Researcher: The target is a lysozyme inhibitor LprI-like N-terminal domain-containing protein from Agrobacterium bohemicum, possibly just one domain of it. The binder is a nanobody.

Target sequence: MMILALVCPAGAANAQGVCGDAANQRAINECYGTLYKQADSQLQATYDSLRKKLTPEAATRLRDAQRAWVAYKENWCALQSSTVENGSMYPSVLAQCLTQLTNEQLERLTYQNTCVEDVDCWPKR

Starting nanobody: EVQLQASGGGLVQAGGSLRLSCAASGRRAGRITRAWFRQAPGKEREFVTAIYVLTGIASYTDSVKGRFTISRDNAKNTVYLEMNSLKPEDTAVYYCATPRRPNPNLVPSVSQIAYWGQGTQVTVSS

Predicted complex (target, then binder):
């Protein structure tokens, strides 16, 4: 029962956050919020670029898919951060969830934005 | 499969500078996170810096903050490490690497690395 905590200190200690050495919880929250704003800004830029390249029909489908994805991201991260929603950690836990999902979506859209001559490429003008 | 080519190592005097390059090729080369690890003689590989090339998010180990800068050139699928104010304790083989499941909120660990490049030697003399 107690063995788990003492045998795995390196595992827990090795999962360092990039903002984990900030001076206090407020600074940690601001740091992770900044990472989210950076990821979100890049996703917006990539989405805008990709929409301009797609056929009108594909661009409409992407818009609708992205709206659904935004709703999913917000609801999922609200659920994932719910265990700390009344605590001082909440903004950082929320921002980390949002950043991770945003990075995953950015990877998908970047592939399509640079996709050429592949069967998986979305229709382009 | 991803292939990573590191270059730019060498011998410099303390206080000097070097620029390392990590070029990626293969599927997903333009989308992969790049990390630098280093291994001094008799020590284990340790994290130095990473850049999440899609978001531009970068992180650094404390001992190099303010001295090292990681940057990207997405057109060339290349990541650069500018190393300034070098110290003898920076002497190591530097490895470019890519994590299996990148998470921009976390500092990558050795156990999370999917692909390692060949190392490039950096030697800083007193």
């Amino acid at each position: 029962m107690m063995i788990l905590a003492l045998v795995c200190p390196a595992g827990a200690a090795n999962a360092q956050g990039v903002c984990g050495d900030a001076a206090n919880q407020r600074a940690i929250n601001e740091c992770y919020g900044t990472l989210y704003k950076q990821a979100d800004s890049q996703l917006q830029a990539t989405y805008d670029s990709l929409r301009k390249k797609l056929t009108p029909e594909a661009a409409t489908r992407l818009r609708d898919a992205q709206r659904a994805w935004v709703a999913y991201k917000e609801n999922w991260c609200a659920l994932q951060s719910s265990t700390v929603e009344n605590g001082s950690m909440y903004p950082s836990v929320l921002a980390q969830c949002l950043t991770q999902l945003t990075n995953e979506q950015l990877e998908r859209l970047t592939y399509q934005n640079t996709c050429v001559e592949d069967v998986d490429c979305w229709p382009k003008r | 499969e991803v292939q990573l080519q590191a270059s730019g190592g060498g011998l410099v005097q303390a206080g000097g500078s070097l620029r390392l390059s990590c070029a990626a090729s293969g599927r997903r080369a333009g989308r992969i996170t790049r990390a630098w690890f280093r291994q001094a003689p008799g020590k284990e590989r340790e994290f130095v810096t990473a850049i999440y090339v899609l978001t531009g998010i970068a992180s650094y180990t404390d001992s190099v903050k303010g001295r090292f800068t990681i940057s990207r050139d997405n057109a060339k699928n290349t990541v650069y490490l500018e190393m300034n104010s070098l110290k003898p304790e920076d002497t190591a083989v530097y490895y470019c690497a890519t994590p299996r499941r990148p998470n921009p909120n976390l500092v990558p660990s050795v156990s999370q690395i999917a692909y390692w490049g060949q190392g490039t030697q950096v030697t800083v003399s007193s």

What is the site like?

Modeller: It is mostly helical, spanning target Tyr32 to Gln42 and Gln96 to Thr114, with loops around Val18 and Asp120. Numbering is sequential along each chain, not an antibody scheme. Structures and verdicts on binding all come from modelled interfaces, not measurements. Each step changes the template, meaning the best design so far.

Researcher: What does T55I/I57V do in CDR2?

Modeller: It gives a better predicted binder and becomes the template. Like threonine, Ile55 makes a backbone hydrogen bond to target Gln38 and rests on Ala39. Val57 keeps isoleucine's contact with target Leu35 and adds Gln38. These nonpolar branches may fit the helix better, but neither replacement can be credited alone.

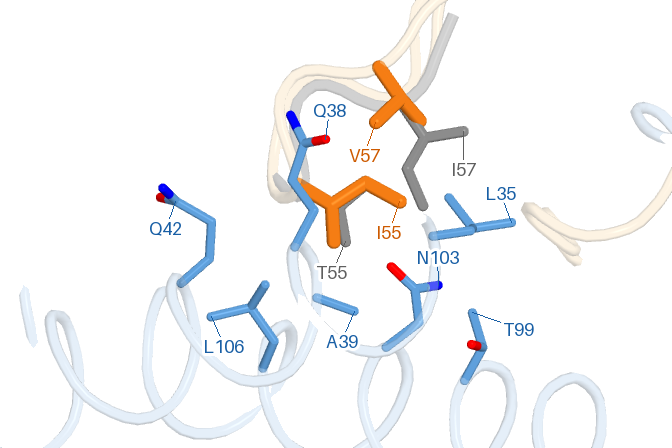
T55I/I57V near target Leu35, Gln38 and Ala39, with old side chains gray, new ones orange and target residues blue. Dashes in these pictures mark polar contacts in a single prediction; some don't hold up in repeat predictions, and the text doesn't count them.

Researcher: And R31P/R101P, in CDR1 and CDR3?

Modeller: The pair is computed to be strongly unfavorable. Arg31 lies against target Thr110 and Tyr111, and Arg101 grazes Glu104; with prolines, no reliable binding arrangement emerges. Losing those long, positive side chains could matter, as could proline's backbone constraints.

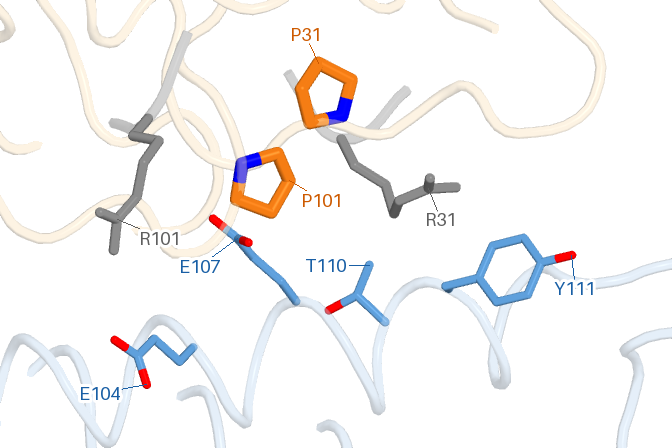
R31P/R101P with target Glu104, Glu107, Thr110 and Tyr111.

Researcher: What about N105L in CDR3?

Modeller: It is far less likely to bind, by the model. Asn105 hydrogen bonds through its backbone to target Val18 and Tyr32, bonds to the backbone of Gln96, and nestles against Tyr32, Gln96 and Thr99. The leucine variant has no dependable placement. Leucine is similar in size but lacks the amide, suggesting that polarity matters here.

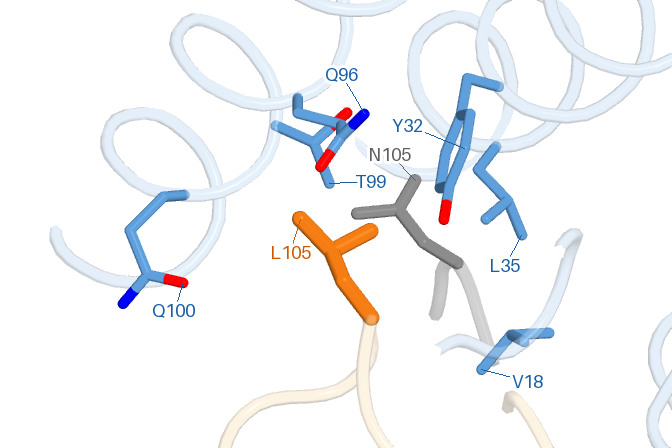
N105L among target Val18, Tyr32, Gln96 and Thr99.

Researcher: How does V57L fare in CDR2?

Modeller: It is expected to reduce affinity sharply. Val57 sits against target Leu35 and Gln38, whereas leucine leaves the complex uncertain. Valine and the original isoleucine both branch next to the backbone, so shape may matter more than hydrophobicity alone.

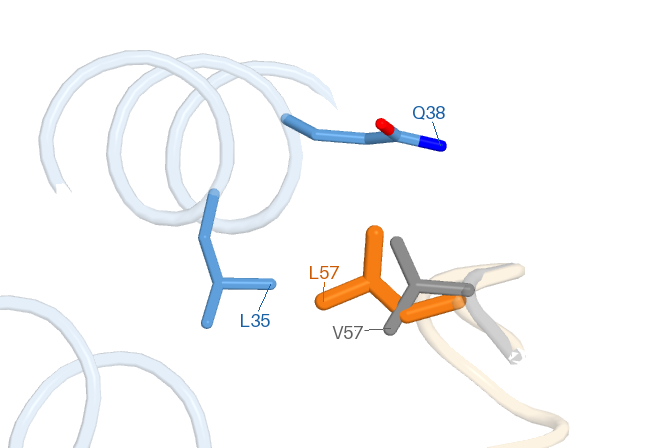
V57L laid onto the earlier design's pose, beside target Leu35 and Gln38.

Researcher: What happens with L106G in CDR3?

Modeller: It is predicted to be neutral, so the template stays. The binder's Leu106 only brushes target Gln16, Gly17 and Val18. With glycine, the nanobody docks differently, and that residue's backbone hydrogen bonds to target Glu104. This says little about what the original arrangement needs.

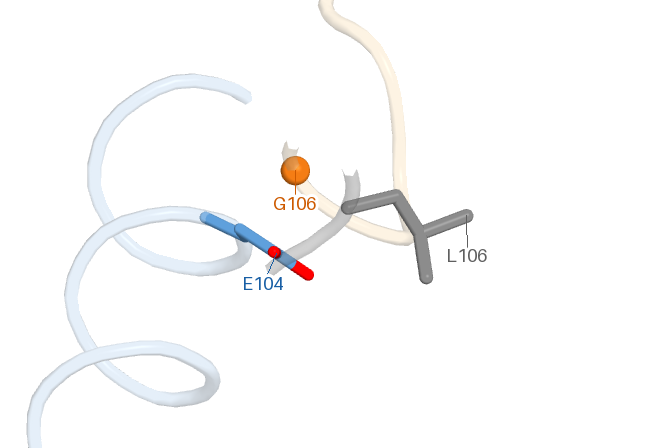
L106G near target Glu104, with the old binder laid onto the new pose.

Researcher: And R101Y, also in CDR3?

Modeller: That makes a much poorer predicted binder, with no convincing pose. Arg101 only skims target Glu104, so direct contact hardly explains the loss. Both tyrosine and the earlier proline remove a positive charge near that acid, which may contribute.

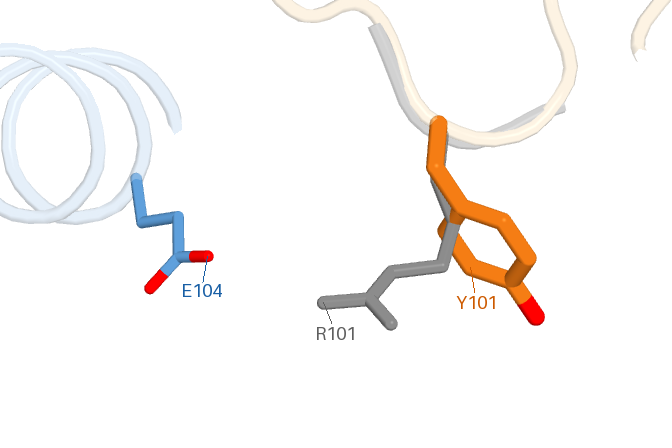
R101Y laid onto the earlier design's pose, near target Glu104.

Researcher: What does N105M do?

Modeller: It is predicted to be highly deleterious. Asn105's network with target Val18, Tyr32 and Gln96 gives way to an uncertain complex. Methionine is more flexible than leucine but likewise lacks an amide, which again points to polar bonding.

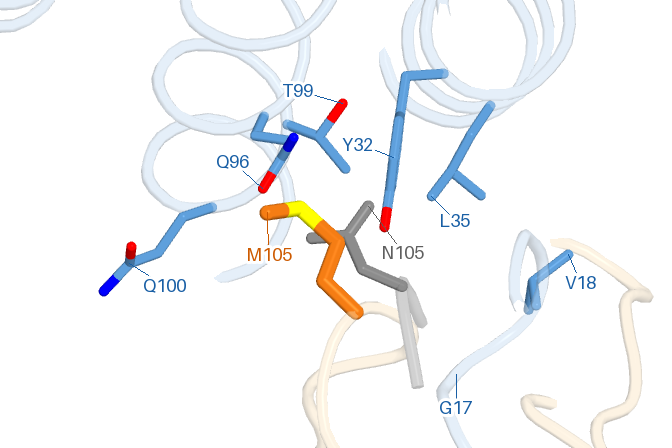
N105M among target Val18, Tyr32, Gln96 and Thr99.

Researcher: How about I113V in CDR3?

Modeller: Predicted binding is essentially unchanged, and the template stays. Neither isoleucine nor valine makes lasting contact with the target, so trimming a methyl group here plausibly matters little.

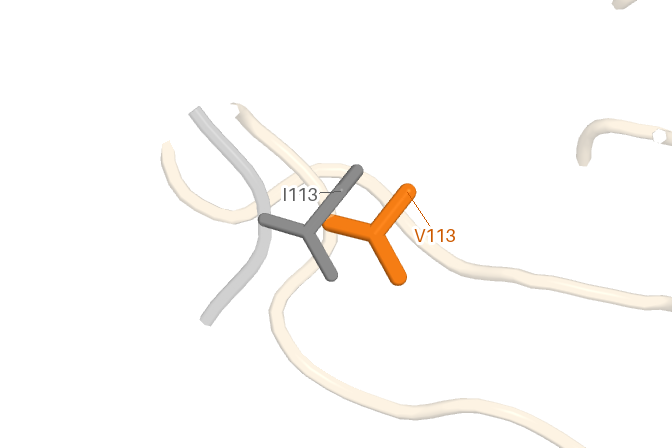
I113V, with no target residue close enough to be drawn.

Researcher: And R31N/I55V, across CDR1 and CDR2?

Modeller: The pair is computed to be about neutral and is not kept. Asn31 just reaches target Glu107, giving up arginine's contacts with Thr110 and Tyr111. Val55 meets target Gln42 instead of Gln38 and Ala39. As the nanobody shifts, its Ile32 engages target Asn103, Leu106 and Glu107, while its Leu54, Pro104 and Asn105 lose some packing. Gains and losses may cancel.

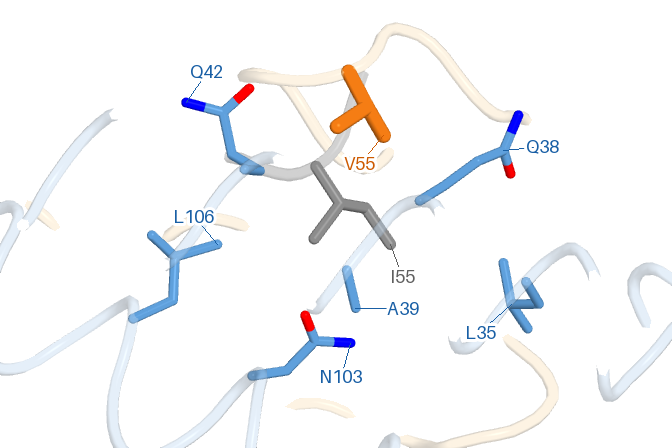
I55V near target Gln38, Ala39 and Gln42.

Researcher: What does I55Y do?

Modeller: By the model, binding becomes much less likely. Ile55 fits against target Ala39 with its backbone bonded to Gln38, but the tyrosine variant cannot be placed reliably. The ring may be too bulky where threonine, isoleucine and valine are accommodated.

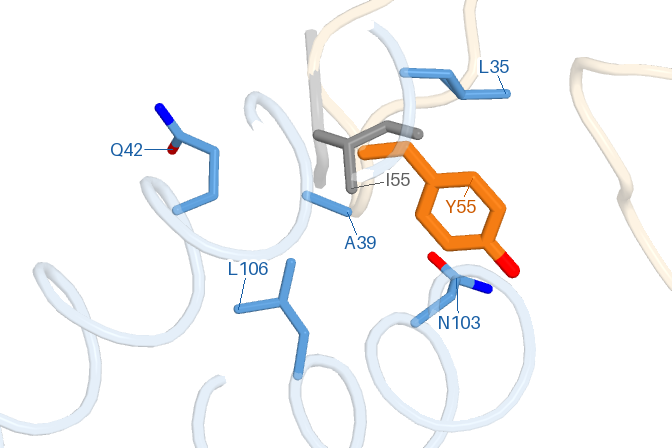
I55Y laid onto the earlier design's pose, near target Leu35, Ala39 and Gln42.

Researcher: What about N103Q/N105H in CDR3?

Modeller: It is about as likely to bind as the template, by the model, and is not carried forward. The binder's Asn103 grazes target Gln100, while its replacement has no consistent partner. His105 merely brushes target Glu104, without asparagine's network. The nanobody docks differently, so histidine is not shown to fill asparagine's role.

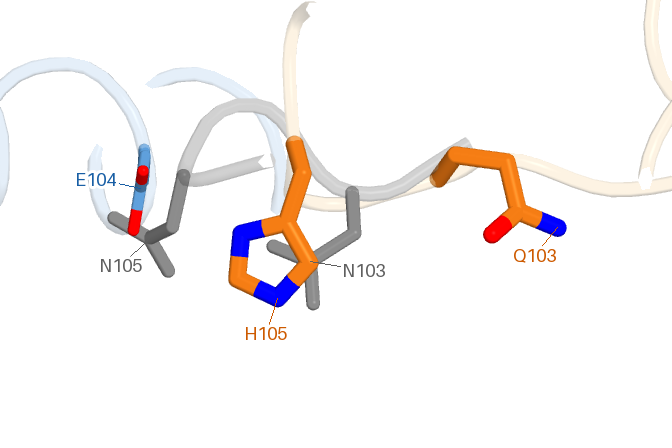
N103Q/N105H near target Glu104, with the old binder laid onto the new pose.

Researcher: How does G56R fare in CDR2?

Modeller: It is expected to reduce affinity. Gly56 lightly touches target Gln38. Arginine adds a hydrogen bond to target Gln42, but the binder's Ile55 loses its backbone bond to Gln38. Glycine may permit a loop shape worth more than the new contact.

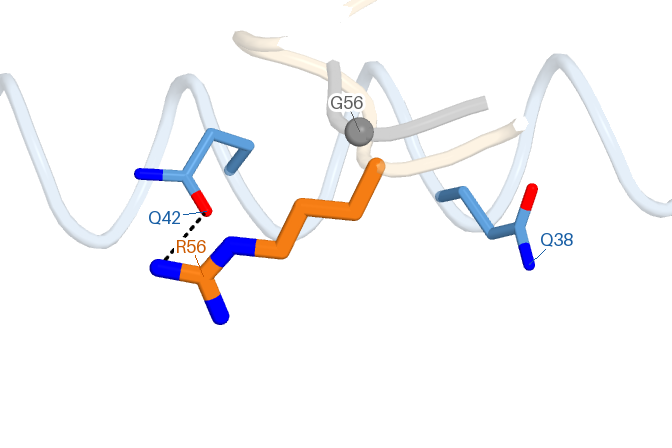
G56R beside target Gln38 and Gln42.

Researcher: And I55D?

Modeller: It is computed to be very unfavorable. Ile55's contacts with target Gln38 and Ala39 give way to no clear pose. Aspartate is small, so bulk is an unlikely cause; a charge against that uncharged patch is probably costly.

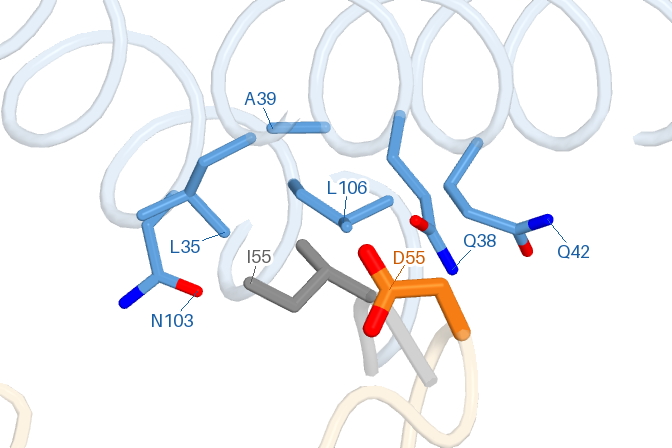
I55D laid onto the earlier design's pose, near target Leu35, Gln38 and Ala39.

Researcher: What does L54N do in CDR2?

Modeller: It is predicted to be beneficial and joins the template. Leucine packs against target Leu106, Glu107 and Thr110; asparagine keeps Leu106 and Thr110. The binder's Ile55 gains packing with target Gln38 and Asn103, and its Arg28 forms a salt bridge with Asp120, though its Arg27 loses a hydrogen bond to Tyr111. A polar residue may suit this spot near an acid, letting its neighbors settle closer.

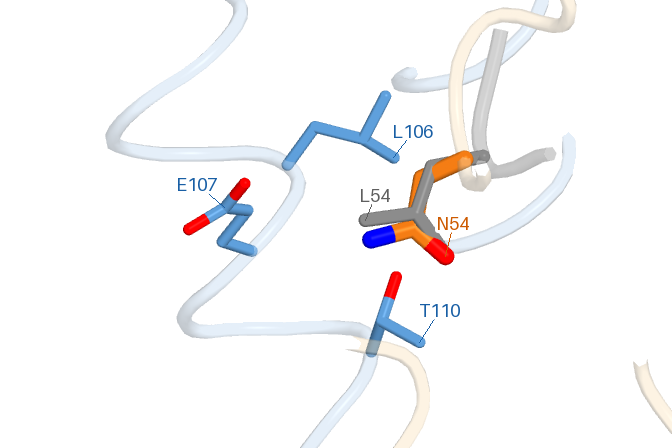
L54N beside target Leu106, Glu107 and Thr110.

Researcher: How about V107L in CDR3?

Modeller: It is expected to enhance affinity, and the template takes it on. In the preceding template, Val107 only packs against target Gln16. Leucine also reaches Val18 and makes a backbone-to-backbone hydrogen bond with Gln16. The binder's Asn105 regains its bond to target Tyr32, while its Pro102 loses contacts with target Asn103 and Glu107. The longer side chain may seat CDR3 better against the target loop.

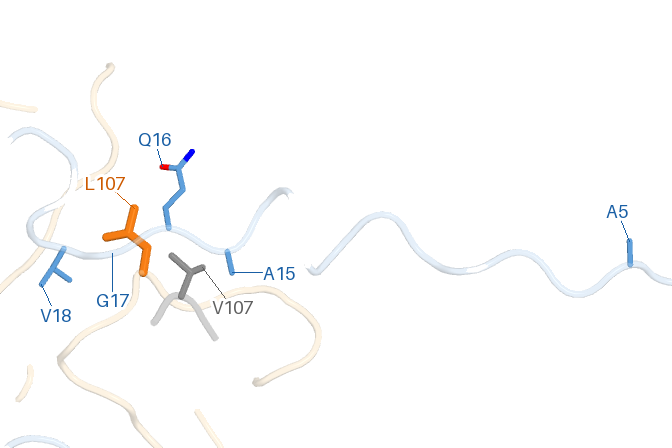
V107L beside target Gln16, Gly17 and Val18.

Researcher: And R31I/S59V, in CDR1 and CDR2?

Modeller: The result is a far poorer predicted binder. Arg31 rests on target Thr110, whereas isoleucine just grazes Glu107. Val59 packs against target Gly17 and Val18, where serine only brushes Val18. The nanobody shifts: its Ile32 gains target Leu106 and Glu107, but its Arg28 loses Tyr111 and Asp120, and its Asn54 loses Thr110. Those losses may outweigh the new packing, though neither replacement can be blamed alone.

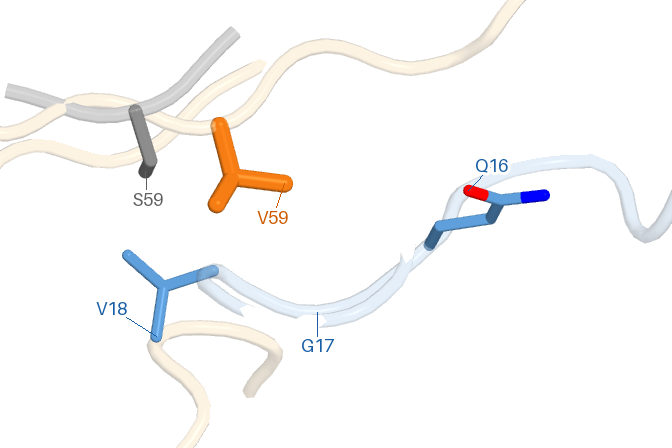
S59V beside target Gln16, Gly17 and Val18.

Researcher: Which design is best overall?

Modeller: The one carrying L54N/T55I/I57V/V107L. It is a far better predicted binder than the start, with a confidently modelled interface.

Final nanobody: EVQLQASGGGLVQAGGSLRLSCAASGRRAGRITRAWFRQAPGKEREFVTAIYVNIGVASYTDSVKGRFTISRDNAKNTVYLEMNSLKPEDTAVYYCATPRRPNPNLLPSVSQIAYWGQGTQVTVSS

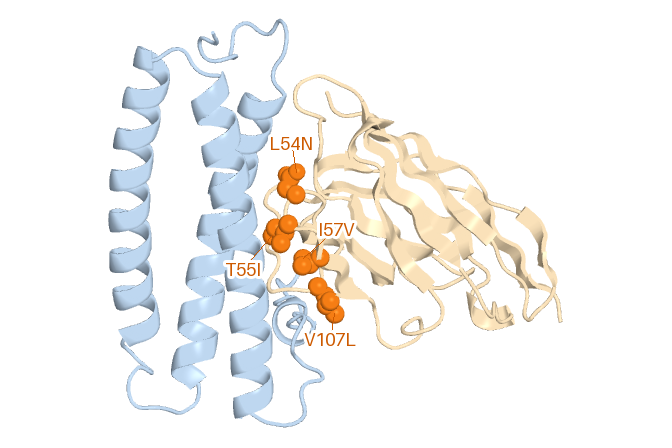
The whole final complex, target pale blue and binder pale orange, with side chains that differ from the start as orange spheres.

Researcher: What does this target want from a binder?

Modeller: In CDR3, the predictions favor Asn105's amide among target Tyr32, Gln96 and Thr99, with Leu107 against the Gln16 to Val18 loop. In CDR2, they favor polar Asn54 by target Leu106 and Thr110, then Ile55, Gly56 and Val57, providing compact, branched side chains and backbone bonds along the helix around Gln38.

Positive binder residues meet the target's acids: Arg27 and Arg28 at the Asp118 and Asp120 loop, Arg101 at Glu104, and framework Lys65 at Asp21. Of these, only Arg101 is varied.

The predictions argue against leucine or methionine at binder position 105, tyrosine or aspartate at 55, arginine at 56, leucine at 57 and tyrosine at 101, and against the pairs R31P/R101P and R31I/S59V. An added contact is not enough when it comes at the expense of existing ones.